Engineer: How does a small protein cover a patch of aromatic and aliphatic side chains while accommodating the charged residues among them? That is the problem at this site on the Activator of Hsp90 ATPase homologue 1/2-like C-terminal domain-containing protein from Burkholderiales.

The target sequence is: MFCQTGSEYKRNKMVAYLPARSFFMNHYHRQLLLAASPAAVYQAVATQHGLRSWWTQSCDVDTTVGGKATFRFGEHHKVMQINSLEPGREVRWHCVEALINVDAFKRKDEWVGTDIVFRLTPQPGGKTLLDFEHIGLTPDFECFAVCERGWNQYLGSLQSLVETGQGAPFVPEVTSCSA

The starting minibinder, 66 residues long, is: NLSPSEYRKERRKRKKIAKKMRKVRDEALDRLEKSGALSEEEFEDVKHRVRVIVEIDILFLLNDPF

Predicted starting complex, target first:
């Protein structure tokens, strides 16, 4: 009689032992198989030069645990604290400041308190499995639709960078102030 | 891919569309408010939700990811 609930047992075990509560909350995540080594992917996501090559040219990165990284997209910006730098394995950021400057938003800082995780797993053929999570970025955020589109676009840029050498980062506009 | 001048012209065109979208939104919200169909609290909630949706649509129109 006890053998009857294998699916019930697995379902209960899954809820109780989910390795990341964020999957249960349907936060933004992507899994990408990258035709590049874990070391190359790590350099792209852990360094200022790498981040400027796929995400935004307008960023400043203090590459150390406890350091700050500032990412700018025109009138918007995010400041991350670097909480993990594991070469070839993981980069983790905690958002400590954000401005998503959309007039209608009740909160322009919804990223504050969220975590971004790049997790890298070696794969056959010199490839890397990237597990990307934005823990806390969930569909109930006002910014979710825009941030989801942004992540979809820029994770594609990351893939292009590590596979071909060419990303498509945000490029600051030249303004009249610079003339 | 557009040239820099073609890009700027297309972006100006889309900014004019965005201005019209905001005008249509504001006119519709004004009619709803004046209809008396909603309490002040209900109207402010609808106004907020509609403003958010339209601003997101405008960001997509202008291709401004972040």
């Amino acid at each position: 009689m006890f053998c009857q609930t294998g699916s019930e047992y697995k379902r209960n075990k899954m809820v109780a032992y989910l390795p990341a509560r964020s999957f249960f909350m349907n936060h933004y995540h992507r899994q990408l198989l990258l035709a590049a080594s874990p070391a190359a992917v790590y350099q792209a996501v852990a360094t200022q030069h790498g981040l400027r090559s796929w995400w935004t040219q307008s960023c400043d990165v203090d590459t150390t645990v406890g350091g700050k990284a500032t990412f700018r997209f025109g009138e918007h910006h995010k400041v991350m604290q670097i909480n993990s730098l594991e070469p070839g394995r993981e980069v983790r950021w905690h958002c400590v400041e954000a401005l998503i400057n959309v007039d209608a938003f009740k909160r322009k800082d919804e990223w504050v308190g969220t975590d971004i995780v790049f997790r890298l797993t070696p794969q056959p053929g010199g490839k890397t499995l990237l597990d990307f999570e934005h823990i806390g970025l969930t569909p109930d955020f006002e910014c979710f639709a825009v941030c989801e589109r942004g992540w979809n676009q820029y994770l594609g840029s990351l893939q292009s960078l590590v596979e071909t050498g060419q990303g498509a980062p945000f490029v600051p506009e030249v303004t009249s102030c610079s003339a | 891919n557009l040239s820099p001048s073609e890009y700027r012209k297309e972006r100006r065109k889309r900014k004019k569309i965005a201005k019209k979208m905001r005008k249509v939104r504001d006119e519709a919200l004004d009619r709803l408010e004046k209809s008396g169909a909603l309490s002040e609290e209900e109207f402010e909630d609808v106004k907020h939700r509609v403003r958010v949706i339209v601003e997101i649509d405008i960001l997509f129109l202008l291709n401004d990811p972040f």

Analyst: None of these binders has been made or tested, so structures and binding effects alike are predictions. Each mutant is compared with the template, the best design so far. Every change is in the binder, and residues numbered above 66 are the target's.

Engineer: The binder's last residue, Phe66, nestles against target Phe73, His76, Ile100 and Val146. Phe66Asp: good idea or bad idea for binding?

Analyst: Bad idea; predicted binding drops. The mutant has no reliable placement, probably because a small, charged carboxylate cannot replace a ring in a largely nonpolar pocket.

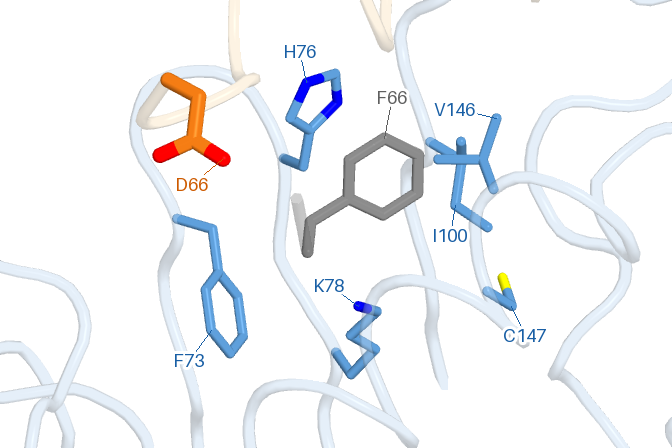
Phe66Asp overlaid on the template's pose, with the old side chain gray, the new one orange and target residues, including Phe73, His76 and Ile100, blue. In every panel, a dashed line is a polar contact in that particular model; a bond that most other predictions lack is treated as absent in the text.

Engineer: Val52 rests on target Ala104 and Phe105. Say whether Val52Ile raises binding.

Analyst: It doesn't; it lowers predicted binding. Isoleucine keeps both contacts and also reaches Glu142, so its extra carbon may crowd that acidic side chain.

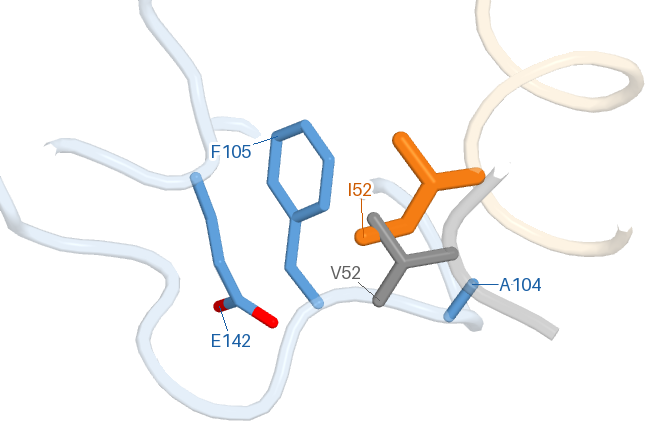
Val52Ile with target Ala104, Phe105 and Glu142.

Engineer: Phe60 touches target Ala145, Val146 and Arg149, Pro65 meets Gln153 and Tyr154, and Phe66 occupies its pocket. In the model, do Phe60Ile, Pro65Asn and Phe66His together tighten or loosen the complex?

Analyst: They loosen the modelled complex greatly, leaving its arrangement uncertain. Lost nonpolar surface is a likely cause, though no single change can be blamed.

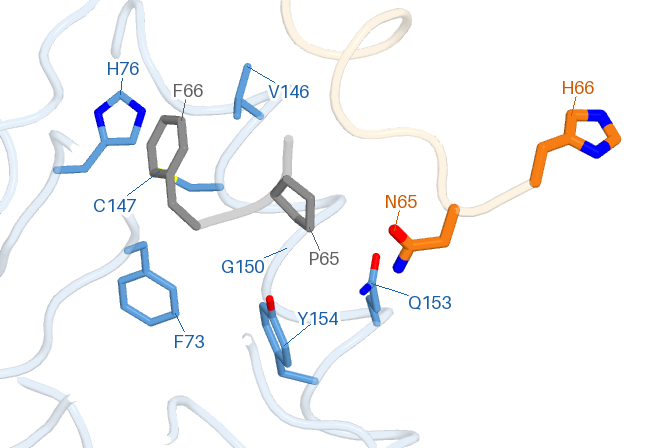
Pro65Asn and Phe66His overlaid on the template's pose, with target Phe73, His76, Gln153 and Tyr154.

Engineer: His48, on the binder's second helix, leans on target Lys106 and hydrogen-bonds to Glu142. Is His48Glu a good or bad idea?

Analyst: Bad; expected affinity falls sharply, and no dependable pose emerges. Glutamate presumably repels Glu142, where histidine can donate a hydrogen bond.

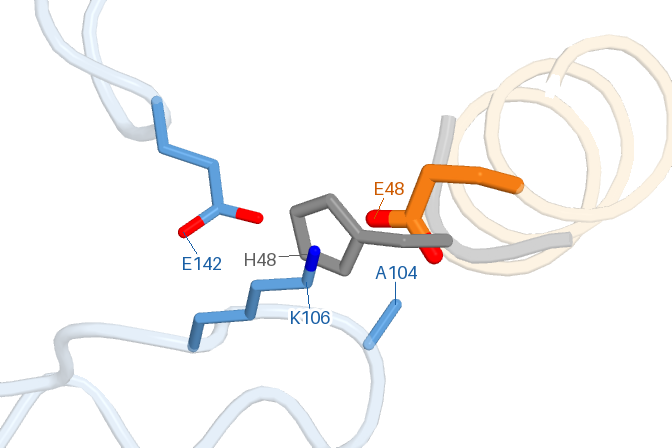
His48Glu with target Ala104, Lys106 and Glu142.

Engineer: Arg31, on the first helix, has no lasting target contact. Does Arg31Glu raise binding?

Analyst: It doesn't; computed binding is about flat, and the template stays. Glu31 also stays clear of the target, which may explain why reversing the charge matters little. Elsewhere, binder Glu55 shifts from Ala104 to Val102.

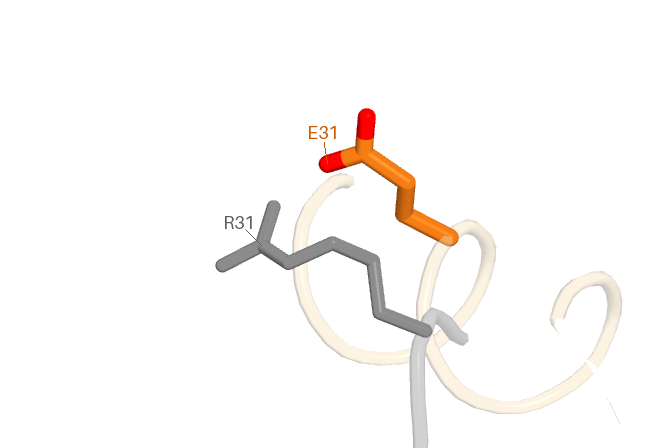
Arg31Glu, with no target residue near enough to draw.

Engineer: Ile56 lies against target Phe105 and Val146, His48 pairs with Glu142, and Phe66 sits in its pocket. Do His48Asp, Ile56Tyr and Phe66Gln tighten or loosen the complex?

Analyst: They loosen it severely in the prediction, with no clear docking position. An acid near Glu142 and added polarity at two greasy contacts could each contribute.

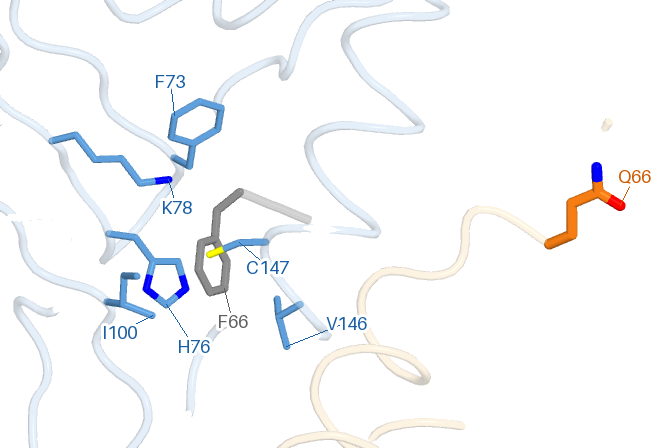
Phe66Gln overlaid on the template's pose, with target Phe73, His76, Ile100 and Val146.

Engineer: Back to Val52, on target Ala104 and Phe105. Val52Ala: good idea or bad?

Analyst: Bad; predicted binding drops steeply and the pose becomes unreliable. Alanine probably leaves a gap. With isoleucine also losing, this space appears sized for valine.

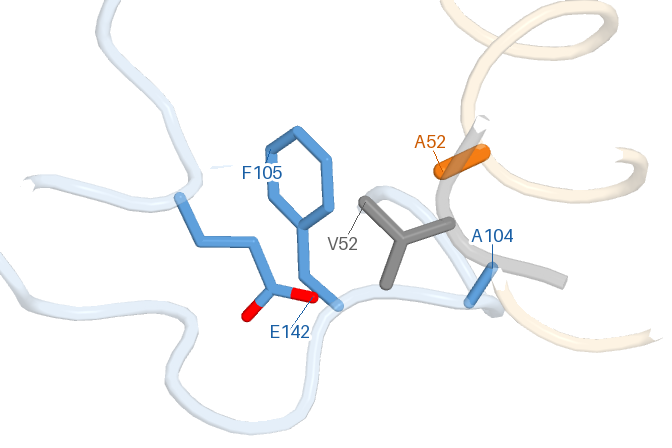
Val52Ala with target Ala104, Phe105 and Glu142.

Engineer: Phe60 covers target Ala145, Val146 and Arg149. Say whether Phe60Val raises binding.

Analyst: It doesn't; modelled binding is lower. Valine retains only Arg149, apparently too short to reach the nonpolar pair. Binder Glu55 picks up Val102, without making up the loss.

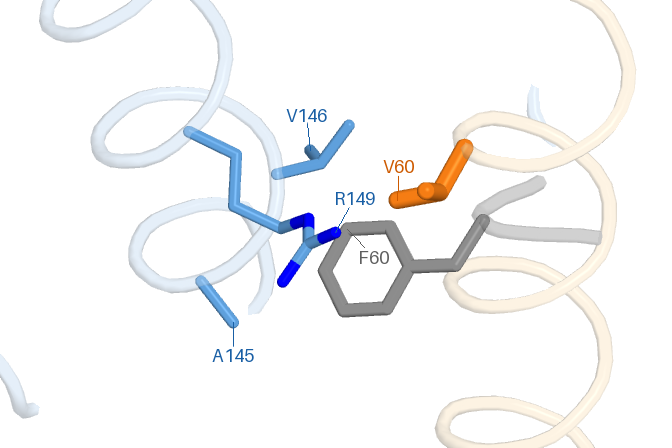
Phe60Val with target Ala145, Val146 and Arg149.

Engineer: His48Phe replaces the ring that touches target Lys106 and Glu142. Is the modelled complex tighter or looser?

Analyst: It is predicted to be much looser, with no trustworthy placement. Phenylalanine is aromatic but cannot make histidine's hydrogen bond, suggesting that a ring alone is insufficient.

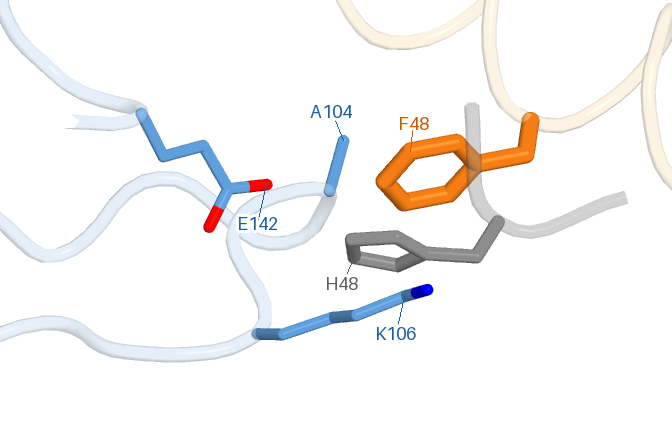
His48Phe with target Ala104, Lys106 and Glu142.

Engineer: Asp57, on the second helix, makes no consistent target contact. Asp57Leu: good idea or bad?

Analyst: Good idea; predicted affinity rises, and this mutant becomes the template. Leu57 has no consistent target partner either, so contacts don't explain the gain. Leucine favors helices more than aspartate does and may steady the segment carrying Ile56 and Phe60.

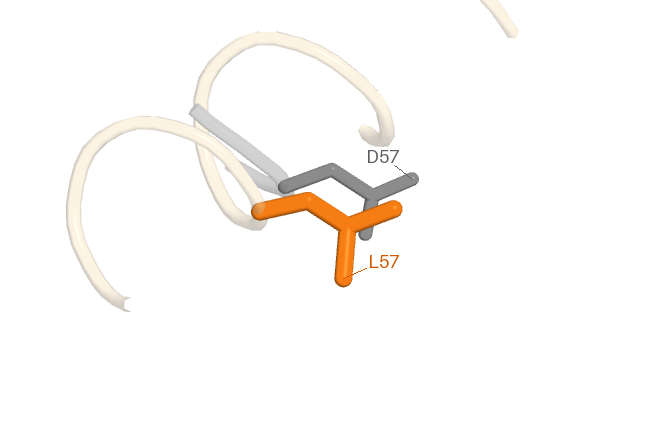
Asp57Leu, with no target residue near enough to draw.

Engineer: Glu40 and Lys47, on the second helix, lack steady target partners, while Pro65 in the tail touches Gln153 and Tyr154. Say whether Glu40Lys, Lys47Tyr and Pro65Leu together raise binding.

Analyst: They do in the prediction, and all three join Leu57 in the template. Leu65 lies against Arg149, Gly150 and Gln153, and its backbone hydrogen-bonds to Tyr154. Lys40 and Tyr47 remain off the interface. Binder Lys15 gains a salt bridge to Glu173, Phe66 adds Lys78, and Glu55 moves from Ala104 to Val102. Replacing rigid proline may let the tail settle better, but that change is not isolated.

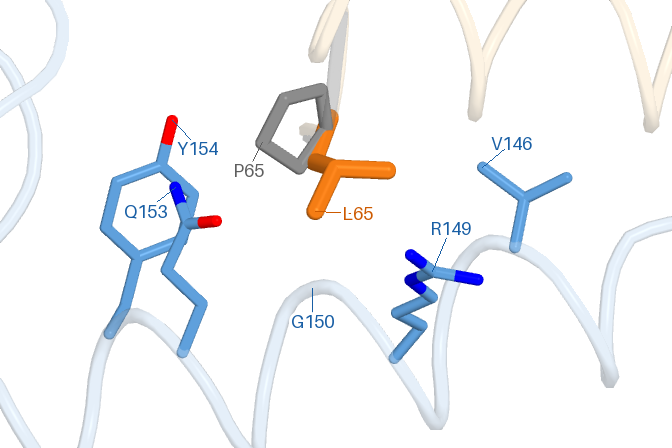
Pro65Leu with target Arg149, Gly150, Gln153 and Tyr154.

Engineer: His48 holds target Glu142, Phe60 covers Ala145, Val146 and Arg149, and Phe66's pocket now includes Lys78 and Cys147. Do His48Trp, Phe60Val and Phe66Gln tighten or loosen the complex?

Analyst: They loosen the computed complex greatly, and its geometry is unresolved. The mutant probably disrupts the hydrogen bond and both phenylalanine anchors at once.

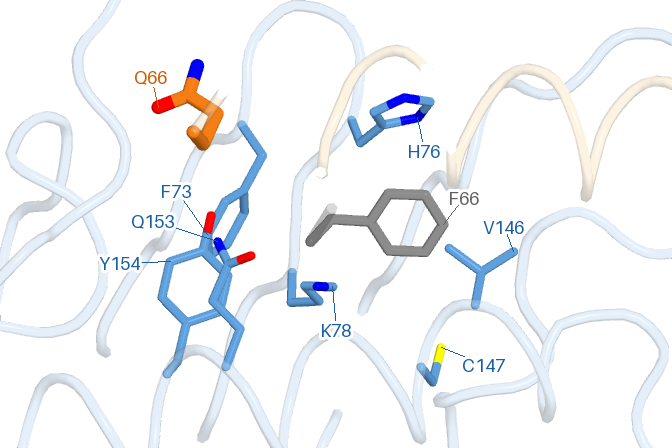
Phe66Gln overlaid on the template's pose, with target Phe73, His76, Lys78 and Val146.

Engineer: Val24, on the first helix, has no regular contact with the target. Is Val24Glu a good or bad idea?

Analyst: Neither, really. Predicted binding holds about steady, so the template keeps valine. Glutamate finds no target partner, which plausibly explains the indifference.

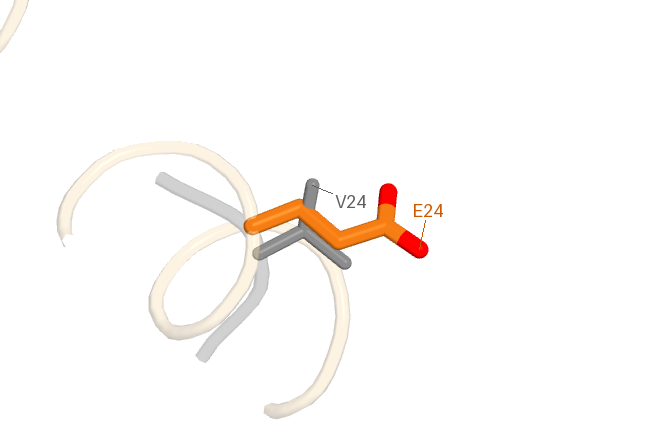
Val24Glu, with no target residue near enough to draw.

Engineer: Pro4, early in the first helix, is off the interface. His48 meets target Lys106 and Glu142, and Leu65 meets Arg149, Gly150, Gln153 and Tyr154. Do Pro4Ser, His48Ser and Leu65Tyr raise binding?

Analyst: They don't; they lower expected binding. Ser4 makes no steady contact, and Ser48 only grazes Lys106, without the Glu142 bond. Tyr65 adds Val146 but loses the Tyr154 bond, while Phe66 gains a backbone hydrogen bond to Lys78. The lost bonds may outweigh the additions.

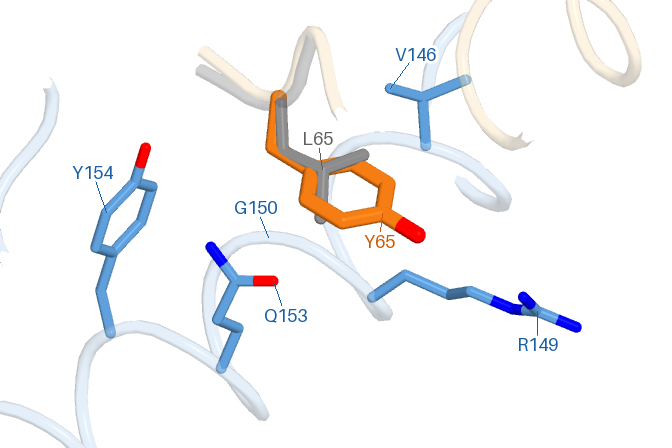
Leu65Tyr with target Val146, Arg149, Gln153 and Tyr154.

Engineer: His48 and Leu65 have those same template contacts, and Val52 sits on target Ala104 and Phe105. Do His48Ile, Val52Lys and Leu65Tyr tighten or loosen the complex?

Analyst: They loosen the modelled complex sharply. Ile48 disengages, and Lys52 keeps Phe105 but trades Ala104 for a salt bridge to Glu142. Tyr65 adds Val146 and hydrogen-bonds to Arg149 instead of Tyr154, and Phe66's backbone again bonds to Lys78. The new polar links seemingly cannot replace the fit of the original residues.

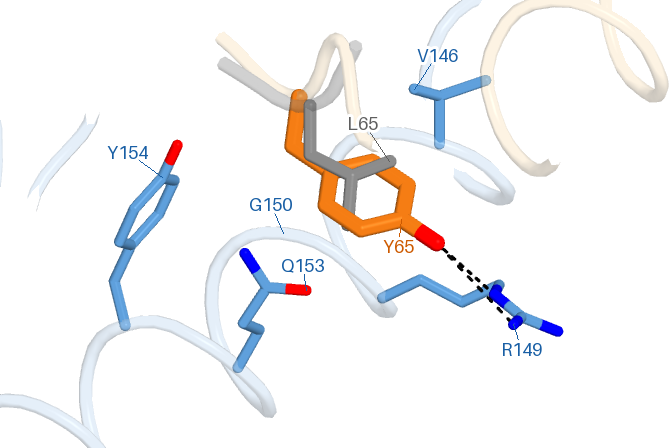
Leu65Tyr with target Val146, Arg149, Gly150 and Gln153.

Engineer: Arg11, on the first helix, forms a salt bridge with target Glu173, while Phe60 and Leu65 lie along the target helix around Arg149. Arg11Tyr, Phe60Val and Leu65Val: good idea or bad?

Analyst: Bad; predicted binding drops a long way. Tyr11 leaves Glu173, and Lys15's bridge goes too. Val60 keeps only Arg149, and Val65 only Arg149 and Gly150. Lost charge pairing and thinner packing probably add up.

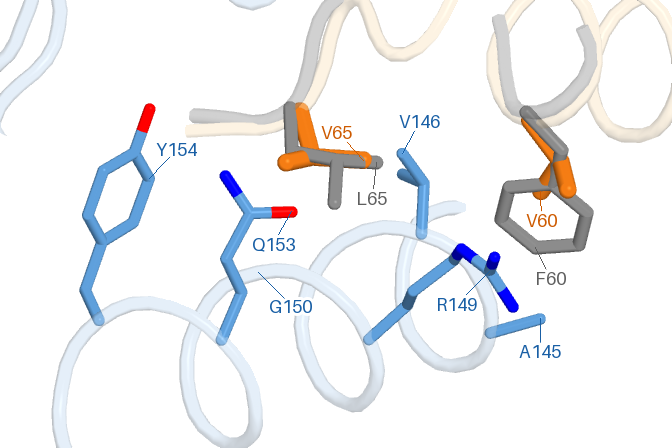
Leu65Val and Phe60Val with target Ala145, Val146, Arg149 and Gly150.

Engineer: Which design comes out best overall?

Analyst: The template carrying Glu40Lys, Lys47Tyr, Asp57Leu and Pro65Leu. It is predicted to bind far better than the start, with a confidently modelled interface.

Its sequence is: NLSPSEYRKERRKRKKIAKKMRKVRDEALDRLEKSGALSKEEFEDVYHRVRVIVEILILFLLNDLF

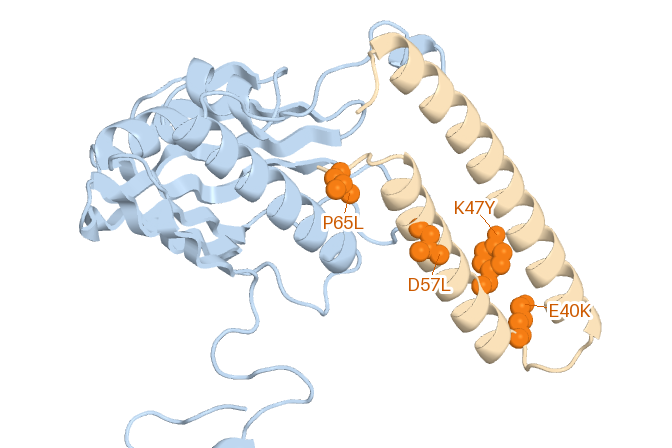
The whole final complex, with the target pale blue, the binder pale orange and side chains that differ from the start as orange spheres.

Engineer: What does this target want from a binder?

Analyst: The predictions favor a closely fitted nonpolar face: valine at 52 against target Ala104 and Phe105, phenylalanine at 60 across Ala145, Val146 and Arg149, and phenylalanine at 66 in the pocket around Phe73. Binder Ile56 and Leu59 also cover Val146, though neither is changed alone.

Among polar contacts, they favor histidine at 48 for target Glu142. The final model also pairs binder Arg11 and Lys15 with Glu173, and Arg51 with Asp103, but their separate contributions are unknown. Leucine is favored at 57, perhaps for helix stability, and at 65 when accompanied by Lys40 and Tyr47.

The predictions argue against acidic or purely hydrophobic replacements at 48, resizing 52, shrinking 60, and putting a small polar or charged side chain at 66. They also discourage giving up fitted contacts just to add a salt bridge or hydrogen bond.